The starting design was a 64-residue minibinder whose two helices lay against a mostly helical face of MraZ, a transcriptional regulator from Mycobacteriales.

Target sequence: MFFGTFTPKLDDKGRLTLPAKFREELGEGLMVVKGQDRSLAVYPKAEFLVRAKKAAEASRTNPKARAFVRNLAASADEQNLDSQGRISVSVMHRDYAGLTKECVVIGNVDFIEIWDAESWADYSAEHEEDFSDGDDEVLATFL

Starting binder sequence: SKEEIKEEIRRALRELQEMQEDVFELMAEAEEAGSDPERERQYEEILFSLIRMASSLQRLLAAL

Structure prediction before any mutation:
């Protein structure tokens, strides 16, 4: 499982060093895909398959699930970490997420998100009040 | 020409995307039908092969 926030830098070749604590679960291979809110998602291969199968099952009756399957097919990039724990972020993915040199890497329990640092700051500022003003009933469900 | 090569690569990428979508559909059908594990492994192997081919072509396209 993936938790925490880290601020790595994208190098001149488009590579990003992932936090050491995230590397063990990615040792069998990983998938980089377009994520929500103009972020990137990084999945262990096993988790990618679980989500892809669920989305494919739902896609027959759910247009949003069909769009999700098409996003996976259009953007999935299979990789292994290199010897220094880096992934290569393709031009397509860097353009989609607006990545510059300063990035933010976030654990999201079963996968990792990669954000441009300014985009993450903007997203966090906009949504901080949503969490703070959350319904007590909804929060009790998760806390 | 370089533009003709790029267009051929883009066409191949579109075909690979369609093949990936077809394999996802086959995987969904197999999951609903309770297919044996060997068939599921075969679909998974095909899917990742298609993904790797698409990734290789995207890298070539970016280099041209």
């Amino acid at each position: 499982m993936f938790f925490g926030t880290f601020t790595p830098k994208l190098d001149d070749k488009g590579r990003l060093t992932l936090p050491a604590k995230f590397r063990e679960e990615l040792g069998e291979g990983l998938m980089v895909v377009k994520g929500q809110d103009r972020s990137l998602a990084v999945y262990p291969k096993a988790e990618f398959l679980v989500r892809a199968k669920k989305a494919a099952e739902a896609s027959r009756t759910n247009p949003k699930a069909r769009a999700f399957v098409r996003n996976l097919a259009a953007s999935a990039d299979e990789q292994n970490l290199d010897s220094q724990g880096r992934i290569s972020v393709s031009v397509m993915h860097r353009d989609y997420a607006g990545l510059t040199k300063e990035c933010v890497v976030i654990g999201n329990v079963d996968f990792i998100e990669i954000w441009d640092a300014e985009s993450w700051a903007d997203y966090s500022a906009e949504h901080e009040e949503d969490f703070s003003d959350g319904d007590d009933e909804v929060l009790a469900t998760f806390l | 020409s370089k533009e003709e090569i790029k267009e051929e690569i883009r066409r191949a990428l579109r075909e690979l995307q369609e093949m990936q979508e077809d394999v996802f559909e086959l995987m969904a059908e197999a999951e609903e039908a309770g297919s044996d594990p060997e068939r599921e492994r075969q679909y998974e192997e095909i899917l990742f092969s298609l993904i790797r081919m698409a990734s290789s072509l995207q890298r070539l396209l970016a280099a041209l």

None of these binders was made or assayed, so the structures and binding effects are all predictions.

On the binder's first helix, Phe24 sat among target Phe48, Ala52, Val69 and Ala73, while Glu25, Glu29 and Glu32 formed salt bridges with target Arg60. On the second, binder Phe48 and Ile51 covered a hydrophobic patch around target Met31 and Phe48. Nearby, binder Arg52 paired with target Glu78, and binder Ser55 hydrogen-bonded to target Asp77. Every mutation below was made in the binder, and each mutant was compared with the best design so far.

## Mutant 1: Glu40→Ser

Glu40→Ser left predicted affinity about the same. This second-helix glutamate had only grazed target Lys53, and serine made no lasting contact. Binder Glu44 now rested against that lysine, so the charge at position 40 appeared dispensable. The starting design stayed in place.

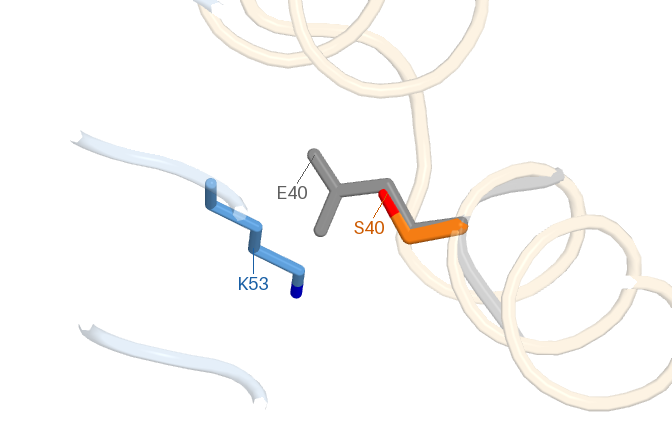
Glu40→Ser near target Lys53, with the old side chain gray, the new one orange and target residues blue. In every panel, a dashed line is a polar contact in that particular model; a bond that most other predictions lack is treated as absent in the text.

## Mutant 2: Glu29→Gln

With Glu29→Gln, predicted affinity held steady. The salt bridge from the first helix to target Arg60 dwindled to a glancing contact. Other binder glutamates also served that arginine, which probably made this one redundant. The mutation was not kept.

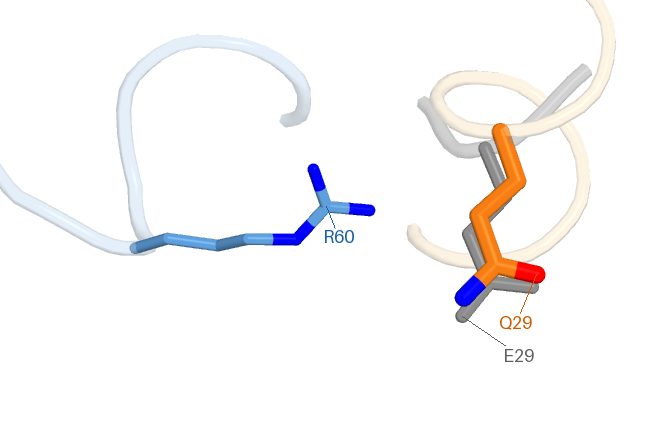
Glu29→Gln beside target Arg60.

## Mutant 3: Glu44→Phe

Predicted affinity fell with Glu44→Phe. The glutamate, on the second helix, had leaned on target Leu49 and paired with target Lys53. A bulky, uncharged ring may have suited this partly polar spot poorly, but the mutant could not be placed reliably on the target, leaving the cause uncertain.

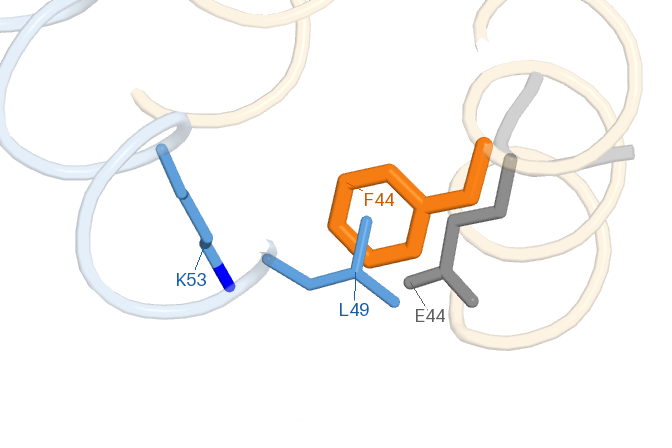
Glu44→Phe with target Leu49 and Lys53.

## Mutant 4: Ser56→Ala

Ser56→Ala made no real difference to predicted affinity. Neither side chain at this second-helix position kept in contact with the target. Neighboring binder Ser55 gained a hydrogen bond to the backbone of target Ala76, without evident benefit, and Ser56 stayed.

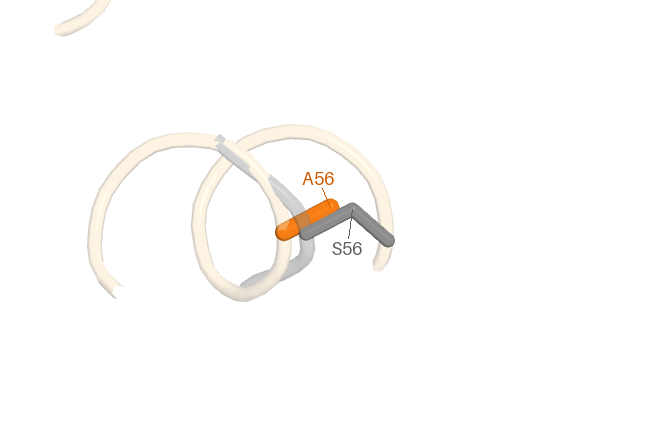
Ser56→Ala, with no target residue close enough to draw.

## Mutant 5: Glu25→Leu, Ala28→Ile and Glu29→Asp

Together, Glu25→Leu, Ala28→Ile and Glu29→Asp left predicted affinity roughly level. Leucine lay against target Arg60 in place of a salt bridge, aspartate kept its own bridge to that arginine, and binder Glu32 lost its bridge. Isoleucine touched target Ala56 and Glu57, as alanine had.

Binder Phe24 also reached target Ala56, and binder Ser55 switched its hydrogen bond from target Asp77 to the Ala76 backbone. Gains and losses may have canceled, and the set was not adopted.

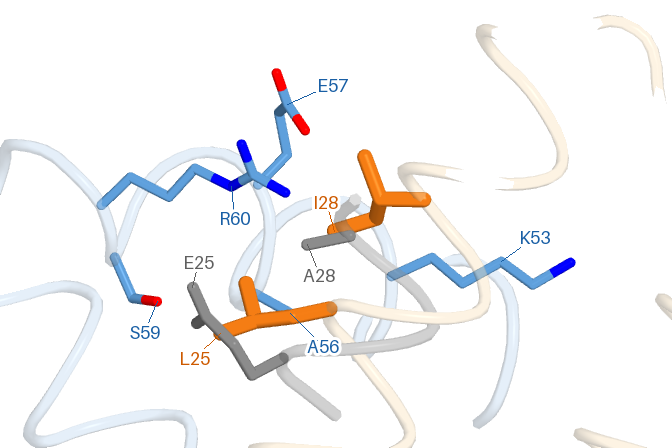
Ala28→Ile and Glu25→Leu near target Lys53, Ala56, Glu57, Ser59 and Arg60.

## Mutant 6: Glu25→Gln, Leu47→Phe and Arg52→Lys

Combining Glu25→Gln, Leu47→Phe and Arg52→Lys lowered predicted affinity. Glu25 had paired with target Arg60 and Arg52 with target Glu78, while Leu47 had brushed target Phe48 and Leu49. The mutant had no dependable binding position, so its contacts were unknown and no single mutation could be blamed.

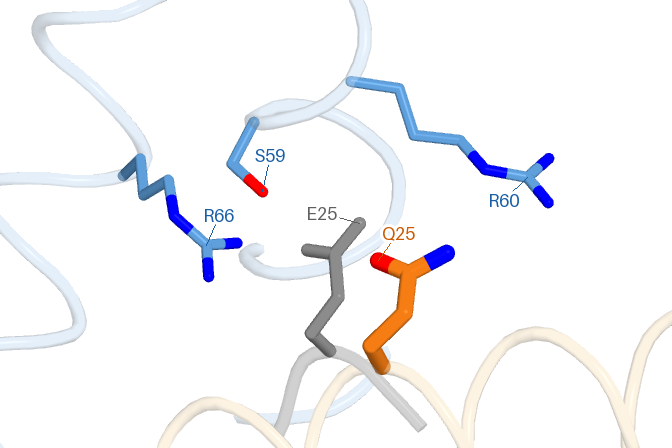
Glu25→Gln near target Ser59, Arg60 and Arg66.

## Mutant 7: Ala28→Pro

Ala28→Pro brought a fall in predicted affinity. Alanine had nestled against target Ala56 and Glu57, whereas the proline mutant found no convincing fit. Proline lacks the backbone NH that a helix needs and probably distorted the first helix. Size seemed a less likely cause, since mutant 5 had accommodated isoleucine here.

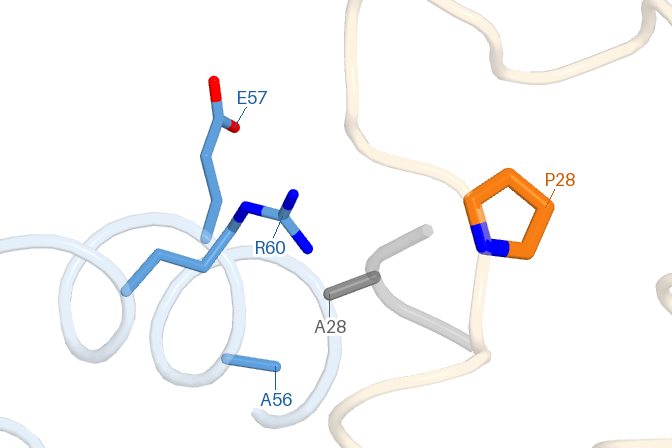
Ala28→Pro facing target Ala56, Glu57 and Arg60.

## Mutant 8: Gln58→Arg

Predicted affinity rose with Gln58→Arg. Late in the second helix, glutamine had simply rested on target Met92. Arginine kept that contact and added hydrogen bonds to the backbone of target Ala74 and Ala76, where a target helix gives way to a loop. Its long reach and hydrogen-bond donors probably suited the exposed carbonyls there. This became the best design so far.

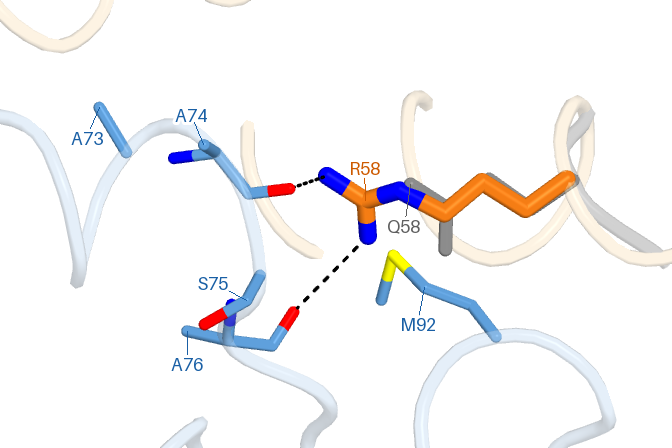
Gln58→Arg with target Ala73, Ala74, Ser75, Ala76 and Met92.

## Mutant 9: Gln17→Glu, Glu31→Leu and Ser55→Thr

The trio of Gln17→Glu, Glu31→Leu and Ser55→Thr reduced predicted affinity. Position 17 kept contact with target Ala73 but lost Ala74, and threonine gave up serine's hydrogen bond to target Asp77.

Other changes looked helpful: leucine removed a negative charge near target Glu57 and lay against it and Lys53, while binder Arg59 gained a salt bridge to target Asp77. The losses apparently weighed more, though the mutations' effects could not be separated.

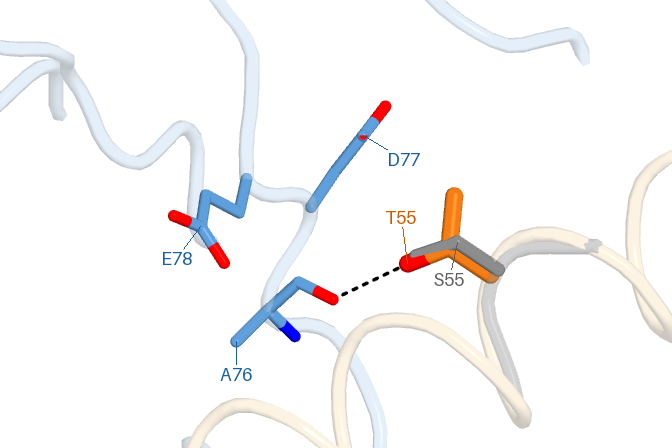
Ser55→Thr beside target Ala76, Asp77 and Glu78.

## Mutant 10: Ser55→Asn

On its own, Ser55→Asn made predicted affinity fall. Asparagine still hydrogen-bonded to target Asp77 and pressed against it, but binder Arg58 lost its bond to the backbone of target Ala76. The larger side chain may have crowded this corner, which would also fit the result with threonine.

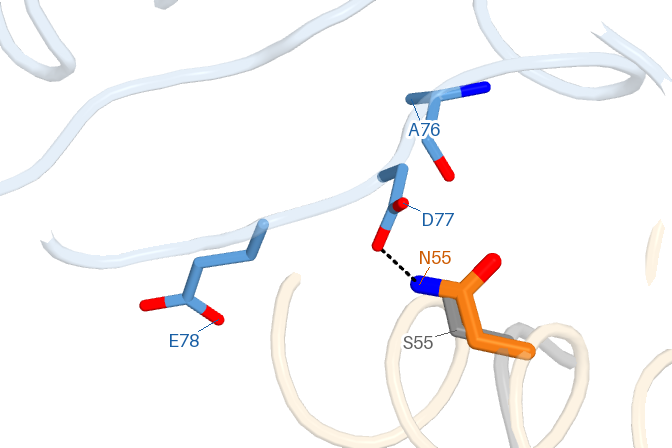
Ser55→Asn beside target Ala76, Asp77 and Glu78.

## Mutant 11: Glu25→Asp

Predicted affinity hardly moved with Glu25→Asp. The shorter acid traded a salt bridge with target Arg60 for one with target Arg66. Either partner seemed to serve this part of the first helix equally well, and Glu25 was retained.

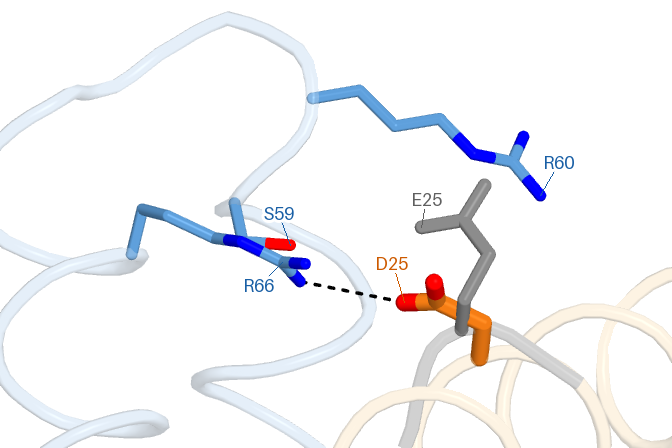
Glu25→Asp near target Ser59, Arg60 and Arg66.

## Mutant 12: Gln20→Met

Gln20→Met raised predicted affinity. In the best design so far, this first-helix glutamine had touched target Ala73 and hydrogen-bonded to its backbone. Methionine kept only the nonpolar contact. A flexible hydrophobic chain probably suited the alanine's surface better than an amide, which must shed water to be buried. Met20 was carried forward with Arg58.

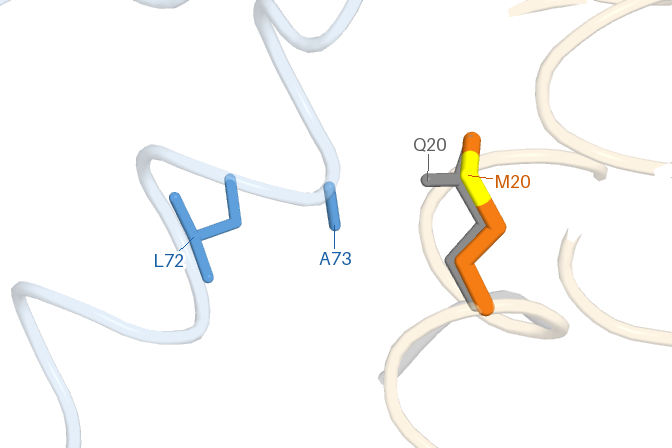
Gln20→Met beside target Leu72 and Ala73.

## Mutant 13: Arg58→Tyr

Predicted affinity fell sharply with Arg58→Tyr. Tyrosine still met target Met92 and bonded to the backbone of target Ala74, but the bond to Ala76 disappeared. Binder Gln17 also lost contact with target Ala73. A rigid ring with one hydroxyl apparently could not span the backbone sites as arginine had.

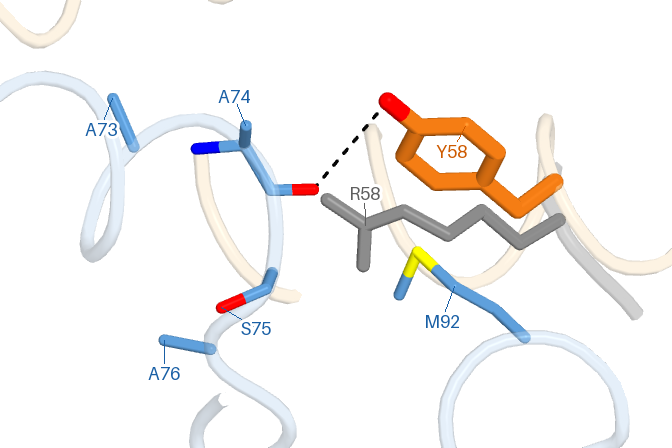
Arg58→Tyr with target Ala73, Ala74, Ser75, Ala76 and Met92.

## Mutant 14: Ile51→Val

With Ile51→Val, predicted affinity rose. Isoleucine had reached from the second helix to target Met31, Phe48 and Ala76, and valine retained only Met31. Elsewhere, binder Phe24 gained contact with target Phe48, binder Glu31 took over the salt bridge to target Lys53 from binder Glu44, and binder Arg52 no longer sat near the like charge of target Lys45.

Removing a methyl group may have let the whole binder settle more comfortably. Val51 joined the best design so far.

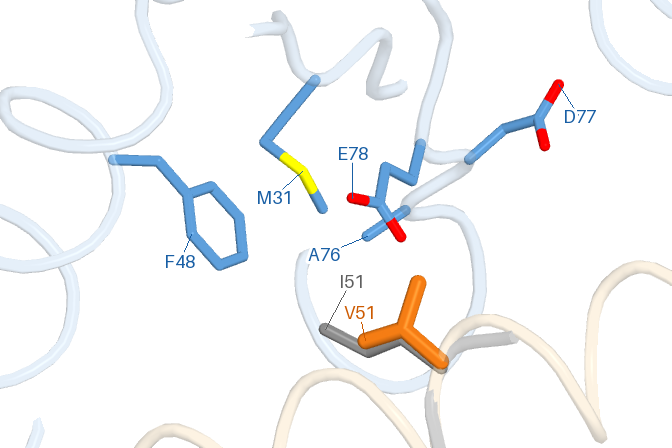
Ile51→Val among target Met31, Phe48, Ala76, Asp77 and Glu78.

## Mutant 15: Glu31→Asp

Glu31→Asp had no appreciable effect on predicted affinity. Aspartate preserved both the close contact and the salt bridge with target Lys53, though it lay near the like charge of target Glu57. Either acid seemed adequate on this part of the first helix, and the best design so far stood.

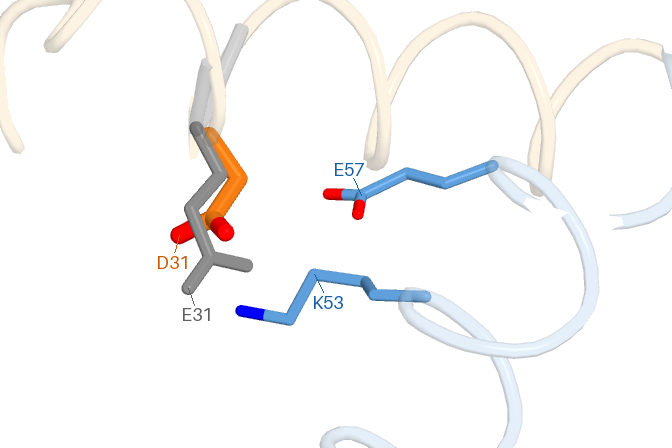
Glu31→Asp near target Lys53 and Glu57.

## Mutant 16: Val51→His

Val51→His caused a steep fall in predicted affinity. Histidine kept valine's contact with target Met31, reached target Phe48 and Ala76, and hydrogen-bonded to the backbone of target Leu72. However, binder Glu31 lost its snug contact with target Lys53, and binder Arg52 again approached target Lys45. Despite its extra contacts, the polar ring was probably too bulky for a hydrophobic site that had favored valine over isoleucine.

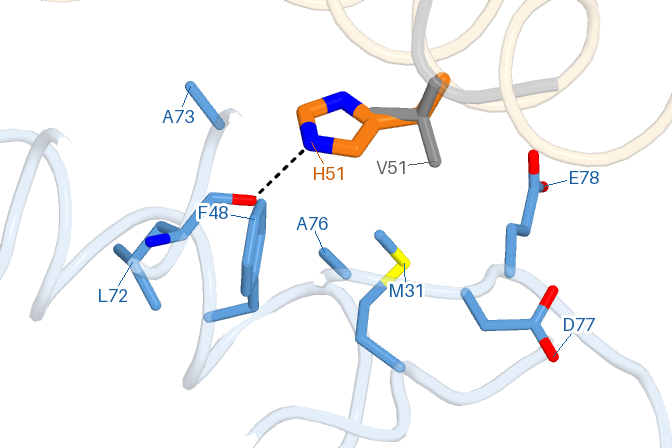
Val51→His among target Met31, Phe48, Leu72, Ala73, Ala76, Asp77 and Glu78.

## Mutant 17: Phe24→Ile, Glu31→Asp and Ala62→His

Made together, Phe24→Ile, Glu31→Asp and Ala62→His lifted predicted affinity. Isoleucine kept contact with target Ala52 and Val69 but gave up Phe48, Leu72 and Ala73. Aspartate behaved as in mutant 15, and histidine, near the end of the second helix, touched target Val91 as alanine had. Binder Met27 gained target Leu49, while binder Ala28 lost target Glu57 and binder Arg58 lost target Ser75.

These contacts did not readily explain the gain. Since Glu31→Asp alone had been neutral, the other mutations were likelier sources, but neither was tried separately. All three were carried forward.

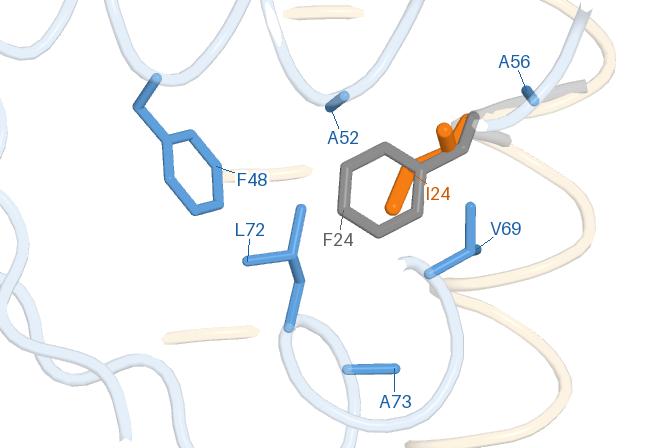
Phe24→Ile among target Phe48, Ala52, Ala56, Val69, Leu72 and Ala73.

## Mutant 18: Glu21→Ala, Glu29→Arg and Glu44→Asn

Predicted affinity fell when Glu21→Ala, Glu29→Arg and Glu44→Asn were combined. Alanine lost glutamate's contact with target Arg70 and only skimmed Val69. Arginine put a positive charge beside target Arg60, and asparagine loosened the contact with target Leu49. Binder Met27 lost that leucine too, and binder Glu32 lost target Glu57. Thinner packing and repulsion plausibly outweighed relief of the like-charge pairing between binder Asp31 and target Glu57, though individual shares were unknown.

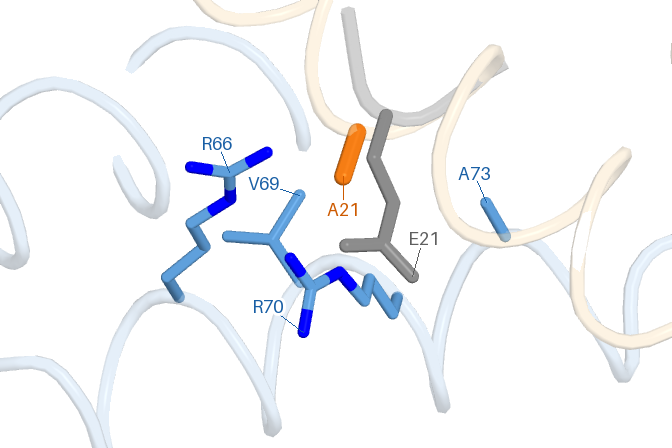
Glu21→Ala near target Arg66, Val69, Arg70 and Ala73.

## Mutant 19: Glu8→Ala

Glu8→Ala left predicted affinity essentially unchanged. This position, early in the first helix, had no stable target contact with either side chain, and the mutation was not kept.

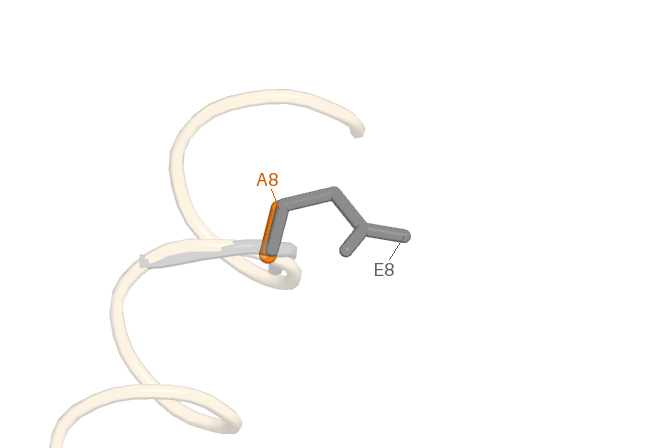
Glu8→Ala, with no target residue close enough to draw.

## The final design

The best design overall was mutant 17, carrying Gln20→Met, Phe24→Ile, Glu31→Asp, Ile51→Val, Gln58→Arg and Ala62→His. Its predicted affinity was far above that of the starting design, and its interface was modelled with confidence.

Final binder sequence: SKEEIKEEIRRALRELQEMMEDVIELMAEADEAGSDPERERQYEEILFSLVRMASSLRRLLHAL

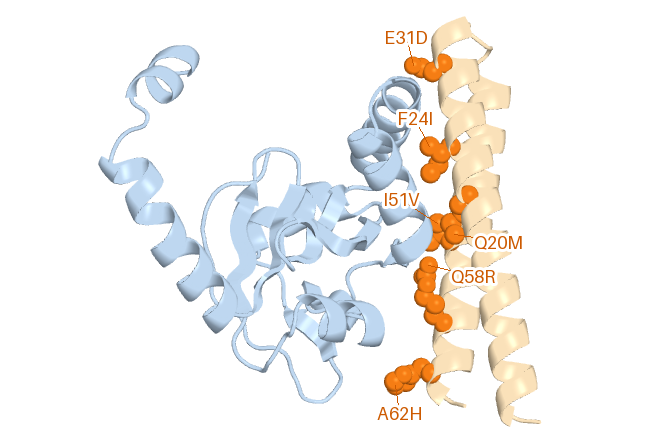
The final complex, with the target pale blue, the binder pale orange and side chains that differ from the start shown as orange spheres.

The predictions favored a hydrophobic center without excess bulk: binder Met20 against target Ala73, and a small nonpolar residue, binder Val51, against target Met31. Binder Ile24, facing target Ala52 and Val69, and binder His62, on target Val91, were supported only as part of a combination. Binder Met27 and Phe48 also carried the interface but were never varied.

Among polar residues, the clearest predicted preferences were binder Arg58, bonding to the backbone of target Ala74 and Ala76, and a small binder Ser55 beside target Asp77. The final design also matched charges, with binder acids at 25 and 32 facing target Arg60, an acid at 31 facing target Lys53, and binder Arg52 facing target Glu78. Single salt bridges to target Arg60 appeared expendable.

The predictions argued against proline at binder position 28, phenylalanine at 44, histidine at 51, asparagine at 55 and tyrosine at 58. Less certainly, they disfavored stripping away the acids that faced the target's basic residues, or placing a positive charge beside target Arg60.